Mutating an antibody Fv against a Sphingomonadales DUF306 protein

The starting design is an antibody Fv that sits mostly on the strands and adjoining loops of a DUF306 domain-containing protein from Sphingomonadales. All structures and binding effects here are computed, so however plausible they look, none has been measured.

Target: MRTALSLFAFFALSACAGSGIPRIGLGDFSALNVNGAPVTGDRPLTLRLEKEGRASGHGGCNSFSTSYTLESGERITFGPIASTRMACAPEVMEQETRYFAILSAAESYSVYGSGSLSIIAADGRAIRFRR

Starting design: VH: QVQLQESGAELVRPGASVKLSCKASGYSFAKSGFNWVKQRPGQGLEWIGNIYVPVDKTNYNQKFKDKATLTVDKSSNTAYIQLSSPTSEDSAVYYCTRFHNNIYYWGQGTTLTVSA VL: DIQLTQSPALMSASPGEKVTMTCSASSSDIFLYWYQQKPRSSPKPWIYLDSKLASGVPARFSGSGSGTSYSLTISSMEAEDAATYYCQQGLSDPKTFGGGTKLELK

Folding the sequences together gives this model.
């Protein structure tokens, strides 16, 4: 169980012996694509990583909140996603569904030198983010 | 430690549908994504399609969408590719791959020969 | 579809030489994978997520690049490195492969 997650998102897991400091940073990310599909609609798809394992953002139509857990080996998982329940254009809603599905299935992340982030589901679907 | 065991070599006549298998072990089959790849002799690699088992979503390379059908059988941990109406252009090695821990692991390949 | 162009198609190197081959993508923000394939064998995972070495890959191999331009480098050629190397993008469906670079021992 992790006890000091958000402040240590750059730097620590509760079991820090032998595992590097997590390279995933706190703050705001915007999706460049969802499993390679360009982002559509009037709103960016966002993910905000906060201290103490809190995450939130926007799925193009609805705001959402969830939790996240980091483990050694560049692993990340998200808790249940709670979202507002607004209706938007069908293609925006379909994109939001795909976005939330990948976050819900997330298993790992990868951080690039630019500060960009990828979140990768167990089956290989992924989201690429920029800061 | 992902193991993929593909079915044995096949020799078929043109038009006779064929189904190749890829049995997976190790990591949970139900959480997997599987891909199929074609390689003709002396040529490069062509992605045929994939299936994301958790969401039951199959995607095809447009070139192969009328040629290949991808399925899975969760009870036997086996992925399949069925090739309809094969021709000599379908003679190739067919690989399955499985995504696990950010790596695509490959089976040994199945050689399909479609007689003239 | 994202097109991957590998260069050169064929090259040779003597033991100890530095080897660099490239993979150019028609679109940016991809996940790039590299495979090594020897005759009568399946492709083997070699480099994943642009620059990470698969298990068992010698440290003389490295992957680098970003955007649309990627390379695989061997710091010092060894005879066992003679093979065909393919790049693959994994970000979007359909997945695509480069045409391969055949590396021969000189």
């Amino acid at each position: 169980m992790r006890t000091a997650l958000s402040l240590f998102a750059f730097f620590a897991l509760s079991a820090c012996a032998g595992s590097g400091i997590p390279r995933i940073g706190l703050g705001d990310f915007s999706a460049l694509n969802v499993n390679g599909a360009p982002v559509t609609g009037d709103r960016p798809l966002t993910l905000r990583l906060e201290k103490e394992g809190r995450a939130s953002g926007h799925g193009g139509c609805n705001s959402f909140s969830t939790s996240y857990t980091l483990e050694s080996g560049e692993r990340i998982t998200f808790g249940p996603i709670a979202s507002t329940r607004m209706a938007c254009a069908p293609e925006v809603m379909e994109q939001e569904t795909r976005y939330f599905a990948i976050l819900s299935a997330a298993e790992s992340y990868s951080v690039y030198g630019s500060g960009s982030l990828s979140i990768i589901a167990a089956d290989g679907r992924a989201i690429r983010f920029r800061r | 430690q992902v193991q993929l065991q593909e079915s044995g070599a096949e020799l078929v006549r043109p038009g006779a549908s064929v189904k190749l298998s890829c049995k997976a072990s190790g990591y949970s089959f139900a959480k997997s994504g599987f891909n199929w790849v074609k390689q003709r002799p002396g040529q490069g690699l062509e992605w045929i399609g994939n299936i994301y088992v958790p969401v039951d979503k199959t995607n095809y390379n447009q070139k192969f969408k009328d040629k290949a059908t991808l399925t899975v059988d969760k009870s036997s941990n086996t992925a399949y590719i069925q090739l309809s109406s094969p021709t000599s252009e379908d003679s190739a090695v067919y690989y399955c791959t499985r995504f696990h821990n950010n790596i695509y692991y490959w089976g040994q390949g199945t050689t399909l020969t479609v007689s003239a | 579809d994202i097109q991957l162009t590998q260069s050169p198609a064929l090259m040779s190197a003597s033991p100890g030489e530095k080897v660099t081959m490239t993979c150019s993508a028609s679109s940016s923000d991809i996940f790039l994978y590299w495979y090594q394939q020897k005759p009568r064998s399946s492709p083997k995972p070699w480099i994943y997520l642009d620059s990470k070495l698969a298990s068992g890959v010698p440290a003389r191999f490295s992957g680098s690049g970003s955007g649309t331009s990627y390379s695989l480098t061997i710091s010092s050629m060894e005879a066992e490195d003679a093979a065909t190397y393919y790049c693959q993008q994994g970000l979007s469906d359909p997945k695509t492969f480069g045409g391969g670079t055949k590396l021969e021992l000189k």

Numbering runs sequentially along each chain, and binder residues are labelled heavy or light. Heavy F99 rests on target I120 and A122 to G124, with heavy Y52, P54 and V55 covering the D123/R125 patch. Light F31 lies against target Y112, S118 and I120, and light D29 against R128. Heavy Y27 and N102 hydrogen-bond to target E107 and S108 respectively, while light K52 forms a salt bridge with E74.

The first mutant combines heavy Y27F with light L91I, and computed binding goes down sharply. Phenylalanine lacks the hydroxyl that probably bonds to target E107, while light L91 only grazes target N35. The lost bond is a plausible cause, but the mutant has no reliable pose to check.

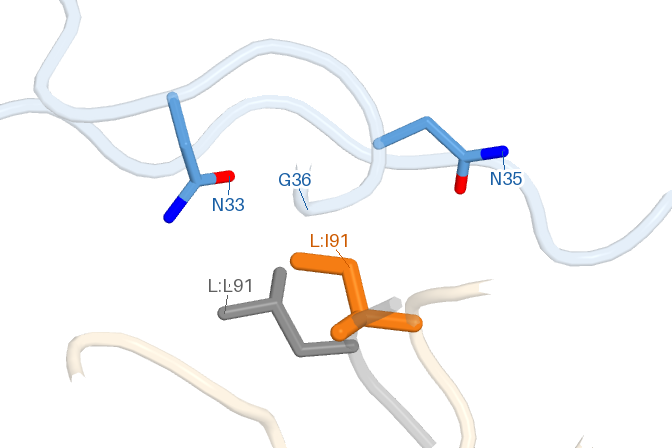
Light L91I near target N33, N35 and G36, with the old side chain gray, the new one orange and target residues blue. Only one of the repeated predictions is pictured each time, with dashes for its possible hydrogen bonds; the description keeps to bonds found in a majority of the models.

Heavy H100Y with light I30V is predicted to bind far worse than the start. Heavy H100 has no steady target contact, and light I30 just brushes target R128. The mutant cannot be placed with confidence, and those sparse contacts don't explain why.

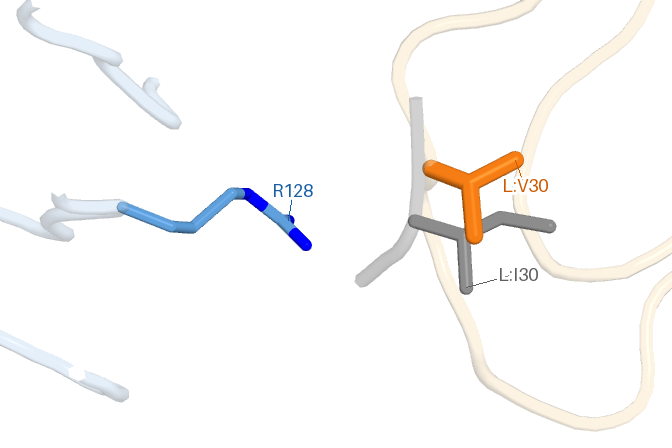
Light I30V beside target R128.

For heavy G33K plus light S92Y, the predicted effect is strongly negative. The lysine, like the glycine, only skims target D123, while the tyrosine settles against G36. Heavy N102 gains contact with target I120 and light D50 with Y112, but heavy Y52 and V55 lose R125, and heavy P54 loses D123. Loosening that patch seems to outweigh the gains.

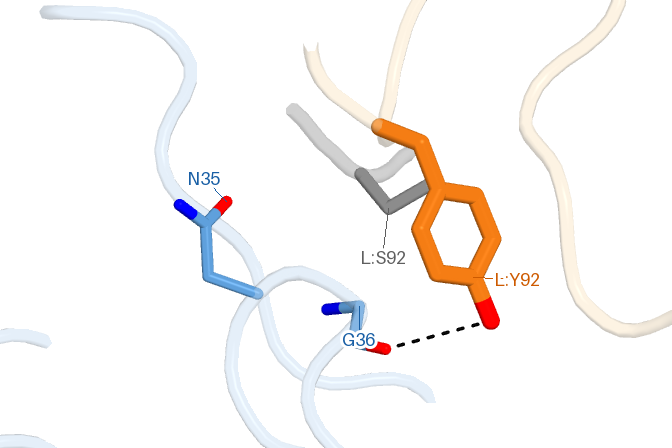
Light S92Y with target N35 and G36.

Heavy Y52H together with light D50G underperforms badly in silico. Histidine offers a smaller ring where tyrosine covers target D123 and R125, and glycine removes a side chain at the edge of target Y112. No dependable pose emerges, and either mutation could be responsible.

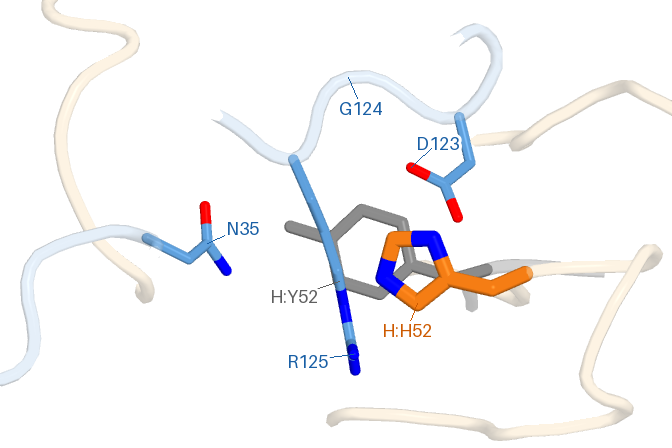
Heavy Y52H among target N35, D123, G124 and R125.

With heavy N102S and light S92A, computed binding drops a long way. Serine keeps the hydrogen bond to target S108, and alanine lightly touches N35 and G36, but the pose shifts. The heavy N101 backbone now bonds to target E107 and light L91 meets G36, while heavy Y52, P54 and V55 lose contacts on the D123/R125 patch. Preserving a local bond apparently does not preserve the wider fit.

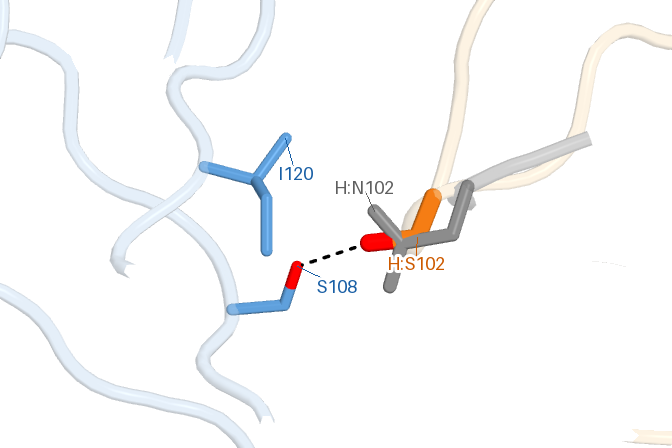
Heavy N102S near target S108 and I120.

Pairing heavy S32T with heavy N101D is predicted to diminish binding greatly. The original residues make only glancing contact, serine with target D123 and asparagine with R75 and E107. Aspartate might be repelled by E107, though it could also pair with R75, and the pose is too uncertain to tell.

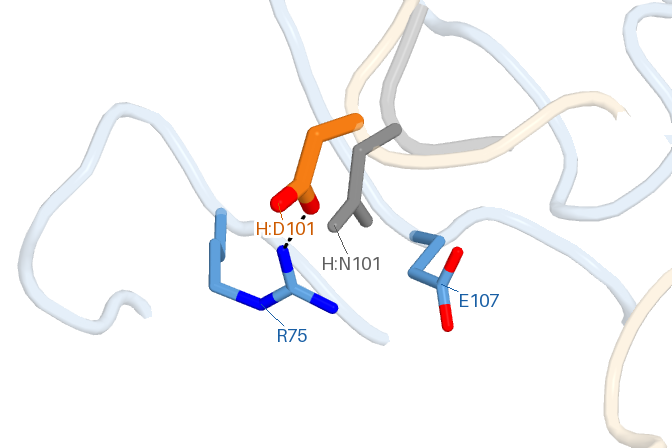
Heavy N101D with target R75 and E107.

Heavy Y52M, on its own, is predicted to bind much worse. Methionine still lies against target D123 and R125, so the contacts alone don't account for the drop. I would infer that a flexible chain is a poor substitute for tyrosine's flat, hydroxyl-bearing ring on this charged surface.

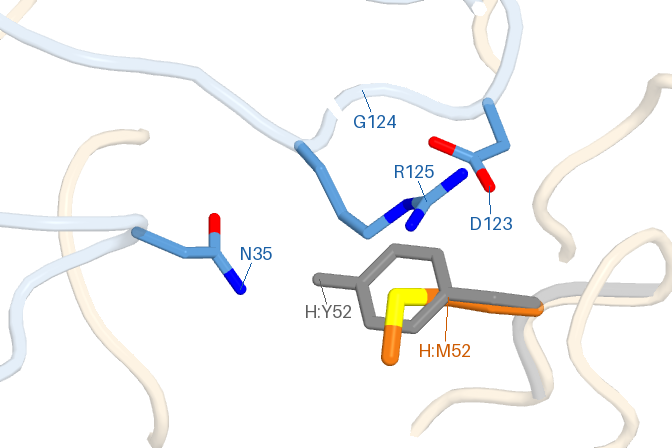
Heavy Y52M alongside target N35, D123, G124 and R125.

The predicted effect of heavy S32G with light F31Y is heavily negative. Heavy S32 is marginal at target D123, whereas light F31 sits against Y112, S118 and I120. An added hydroxyl may crowd that site, or glycine may loosen the heavy loop, but the model settles on no clear pose.

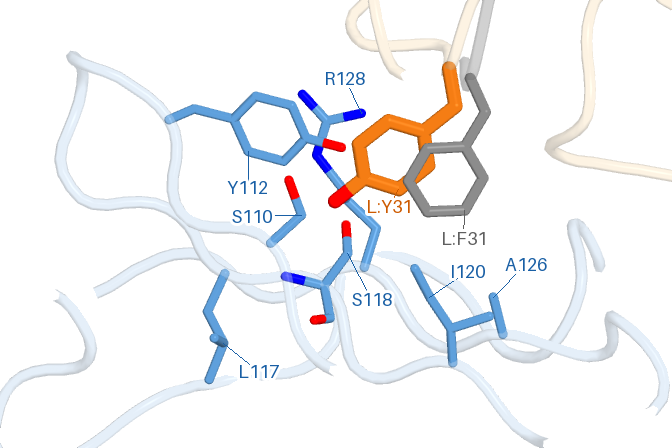
Light F31Y overlaid on the starting pose, with target S110, Y112, S118, I120 and neighbors.

Heavy N102S returns, now with light L91H, and the mutant falls far below the start in silico. The mutations alter the hydrogen-bond partner of target S108 and a faint contact with N35, leaving no trustworthy pose. Both serine mutants fare poorly, but each carries another mutation.

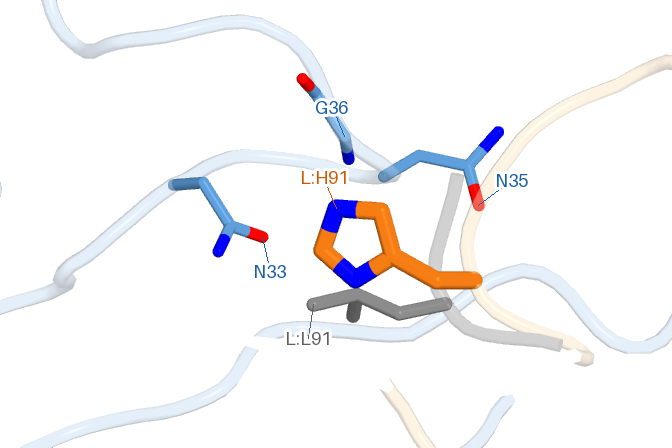
Light L91H near target N33, N35 and G36.

Heavy Y52S plus light K52N is predicted to bind worse, though less drastically than the earlier mutants. Serine trades the ring's coverage of target D123 and R125 for a hydrogen bond to D123. The light-chain asparagine loses the E74 salt bridge and finds no steady partner. The new bond may offset some of these losses.

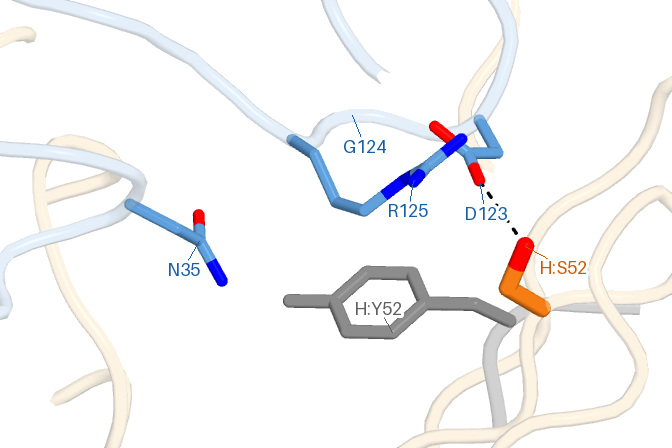
Heavy Y52S facing target N35, D123, G124 and R125.

Computed binding goes down steeply for heavy Y52F with light K52Y. This removes both the hydroxyl from the ring over target D123 and R125 and the positive charge that pairs with E74. With the placement unresolved, neither loss can be singled out.

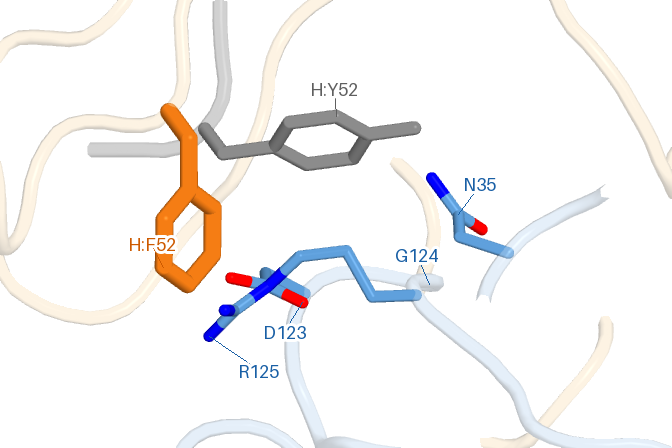
Heavy Y52F superimposed on the starting pose, with target N35, D123, G124 and R125.

Heavy N101R with light L91P is predicted to boost binding, making this the best design so far, and both mutations are carried forward. Where leucine grazes target N35, proline rests against A126, and its rigid ring may also steady the loop. Heavy Y52 shows a hydrogen bond to target N35 in this model. The arginine lands close to target R75, a like-charge pairing that doesn't explain a gain. Proline has the more obvious rationale, but neither mutation is tested alone.

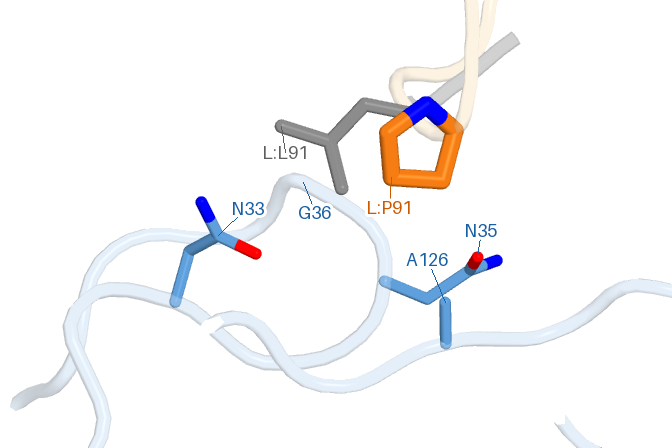
Light L91P with target N33, N35, G36 and A126.

Built on that design, light P91R with light D93T underperforms by a wide margin in silico. A long, charged side chain replaces the compact ring against target A126, and threonine replaces an aspartate on the fringe of N35. The pose becomes uncertain, possibly because arginine fits poorly there.

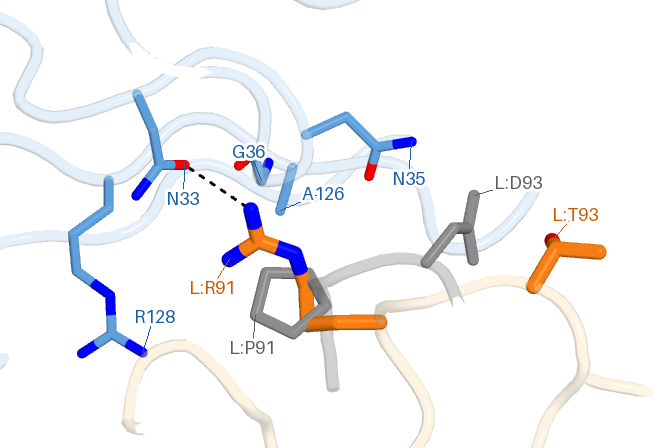
Light P91R and D93T near target N35, A126, R128 and neighbors.

Heavy Y52W with heavy N102D is predicted to bind far worse than the best design so far. Tryptophan still covers target D123 and R125 but lacks tyrosine's hydrogen bond to N35. Aspartate keeps the bond to target S108, and light L49 gains contact with I120. The lost bond, the larger ring or the added negative charge could each contribute.

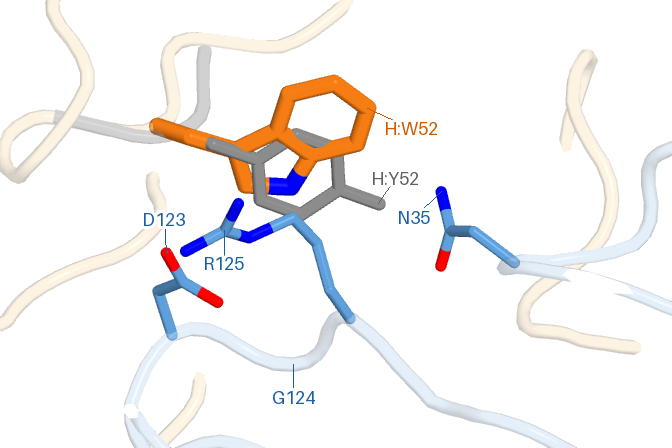
Heavy Y52W next to target N35, D123, G124 and R125.

Adding heavy P54A alone to the best design so far makes computed binding go up, and the mutation is kept. Proline presses on target D123, whereas alanine only brushes D123 and R125. Meanwhile, light D93 gains a hydrogen bond to target N35. A smaller, less constrained residue may let the Fv settle more comfortably, despite making less contact itself.

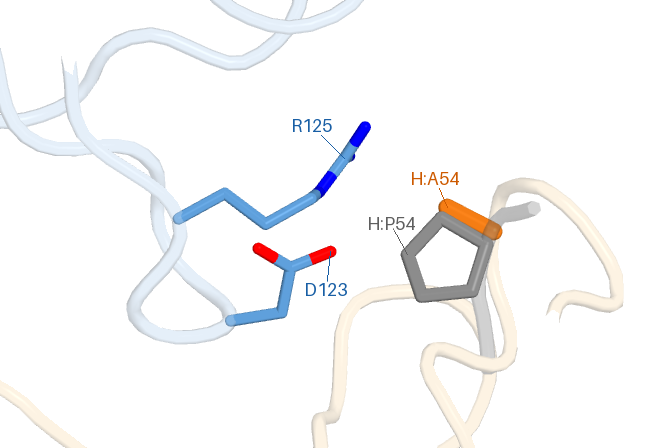
Heavy P54A beside target D123 and R125.

The overall best design therefore carries heavy P54A, heavy N101R and light L91P. It is predicted to bind far better than the start, and its modelled interface is confident.

Final design: VH: QVQLQESGAELVRPGASVKLSCKASGYSFAKSGFNWVKQRPGQGLEWIGNIYVAVDKTNYNQKFKDKATLTVDKSSNTAYIQLSSPTSEDSAVYYCTRFHRNIYYWGQGTTLTVSA VL: DIQLTQSPALMSASPGEKVTMTCSASSSDIFLYWYQQKPRSSPKPWIYLDSKLASGVPARFSGSGSGTSYSLTISSMEAEDAATYYCQQGPSDPKTFGGGTKLELK

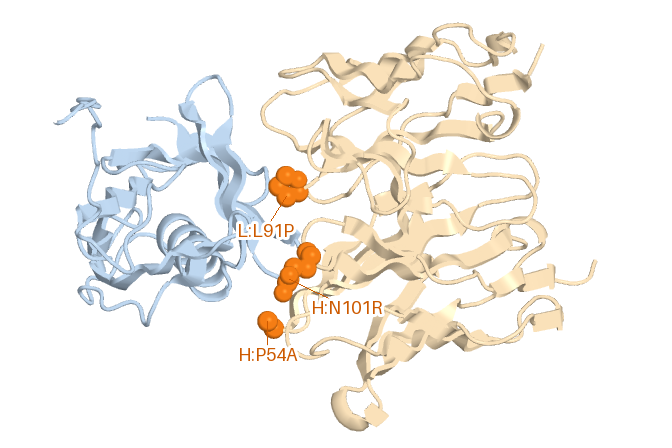
The whole final complex, with the target pale blue, the binder pale orange and side chains that differ from the start as orange spheres.

For this target, the predictions favor a hydrophobic core around I120, supplied by heavy F99, light F31 and light L49, with heavy Y52 and V55 over the D123/R125 patch. Around that core, they favor matched polar partners: heavy Y27 for target E107, heavy N102 for S108, light K52 for E74, light D93 for N35, and light D29 and the light I30 backbone for R128. Many of these are supported only by their contacts or by paired mutations.

Alanine is preferred to proline at heavy position 54. Proline at light 91, against target N35 and A126, is favored together with arginine at heavy 101, despite the nearby target R75. The predictions argue against replacing heavy Y52, since every mutant that does so fares worse, although only methionine is tested alone. They also argue against gaining contacts elsewhere at the cost of the heavy chain's hold on target R125.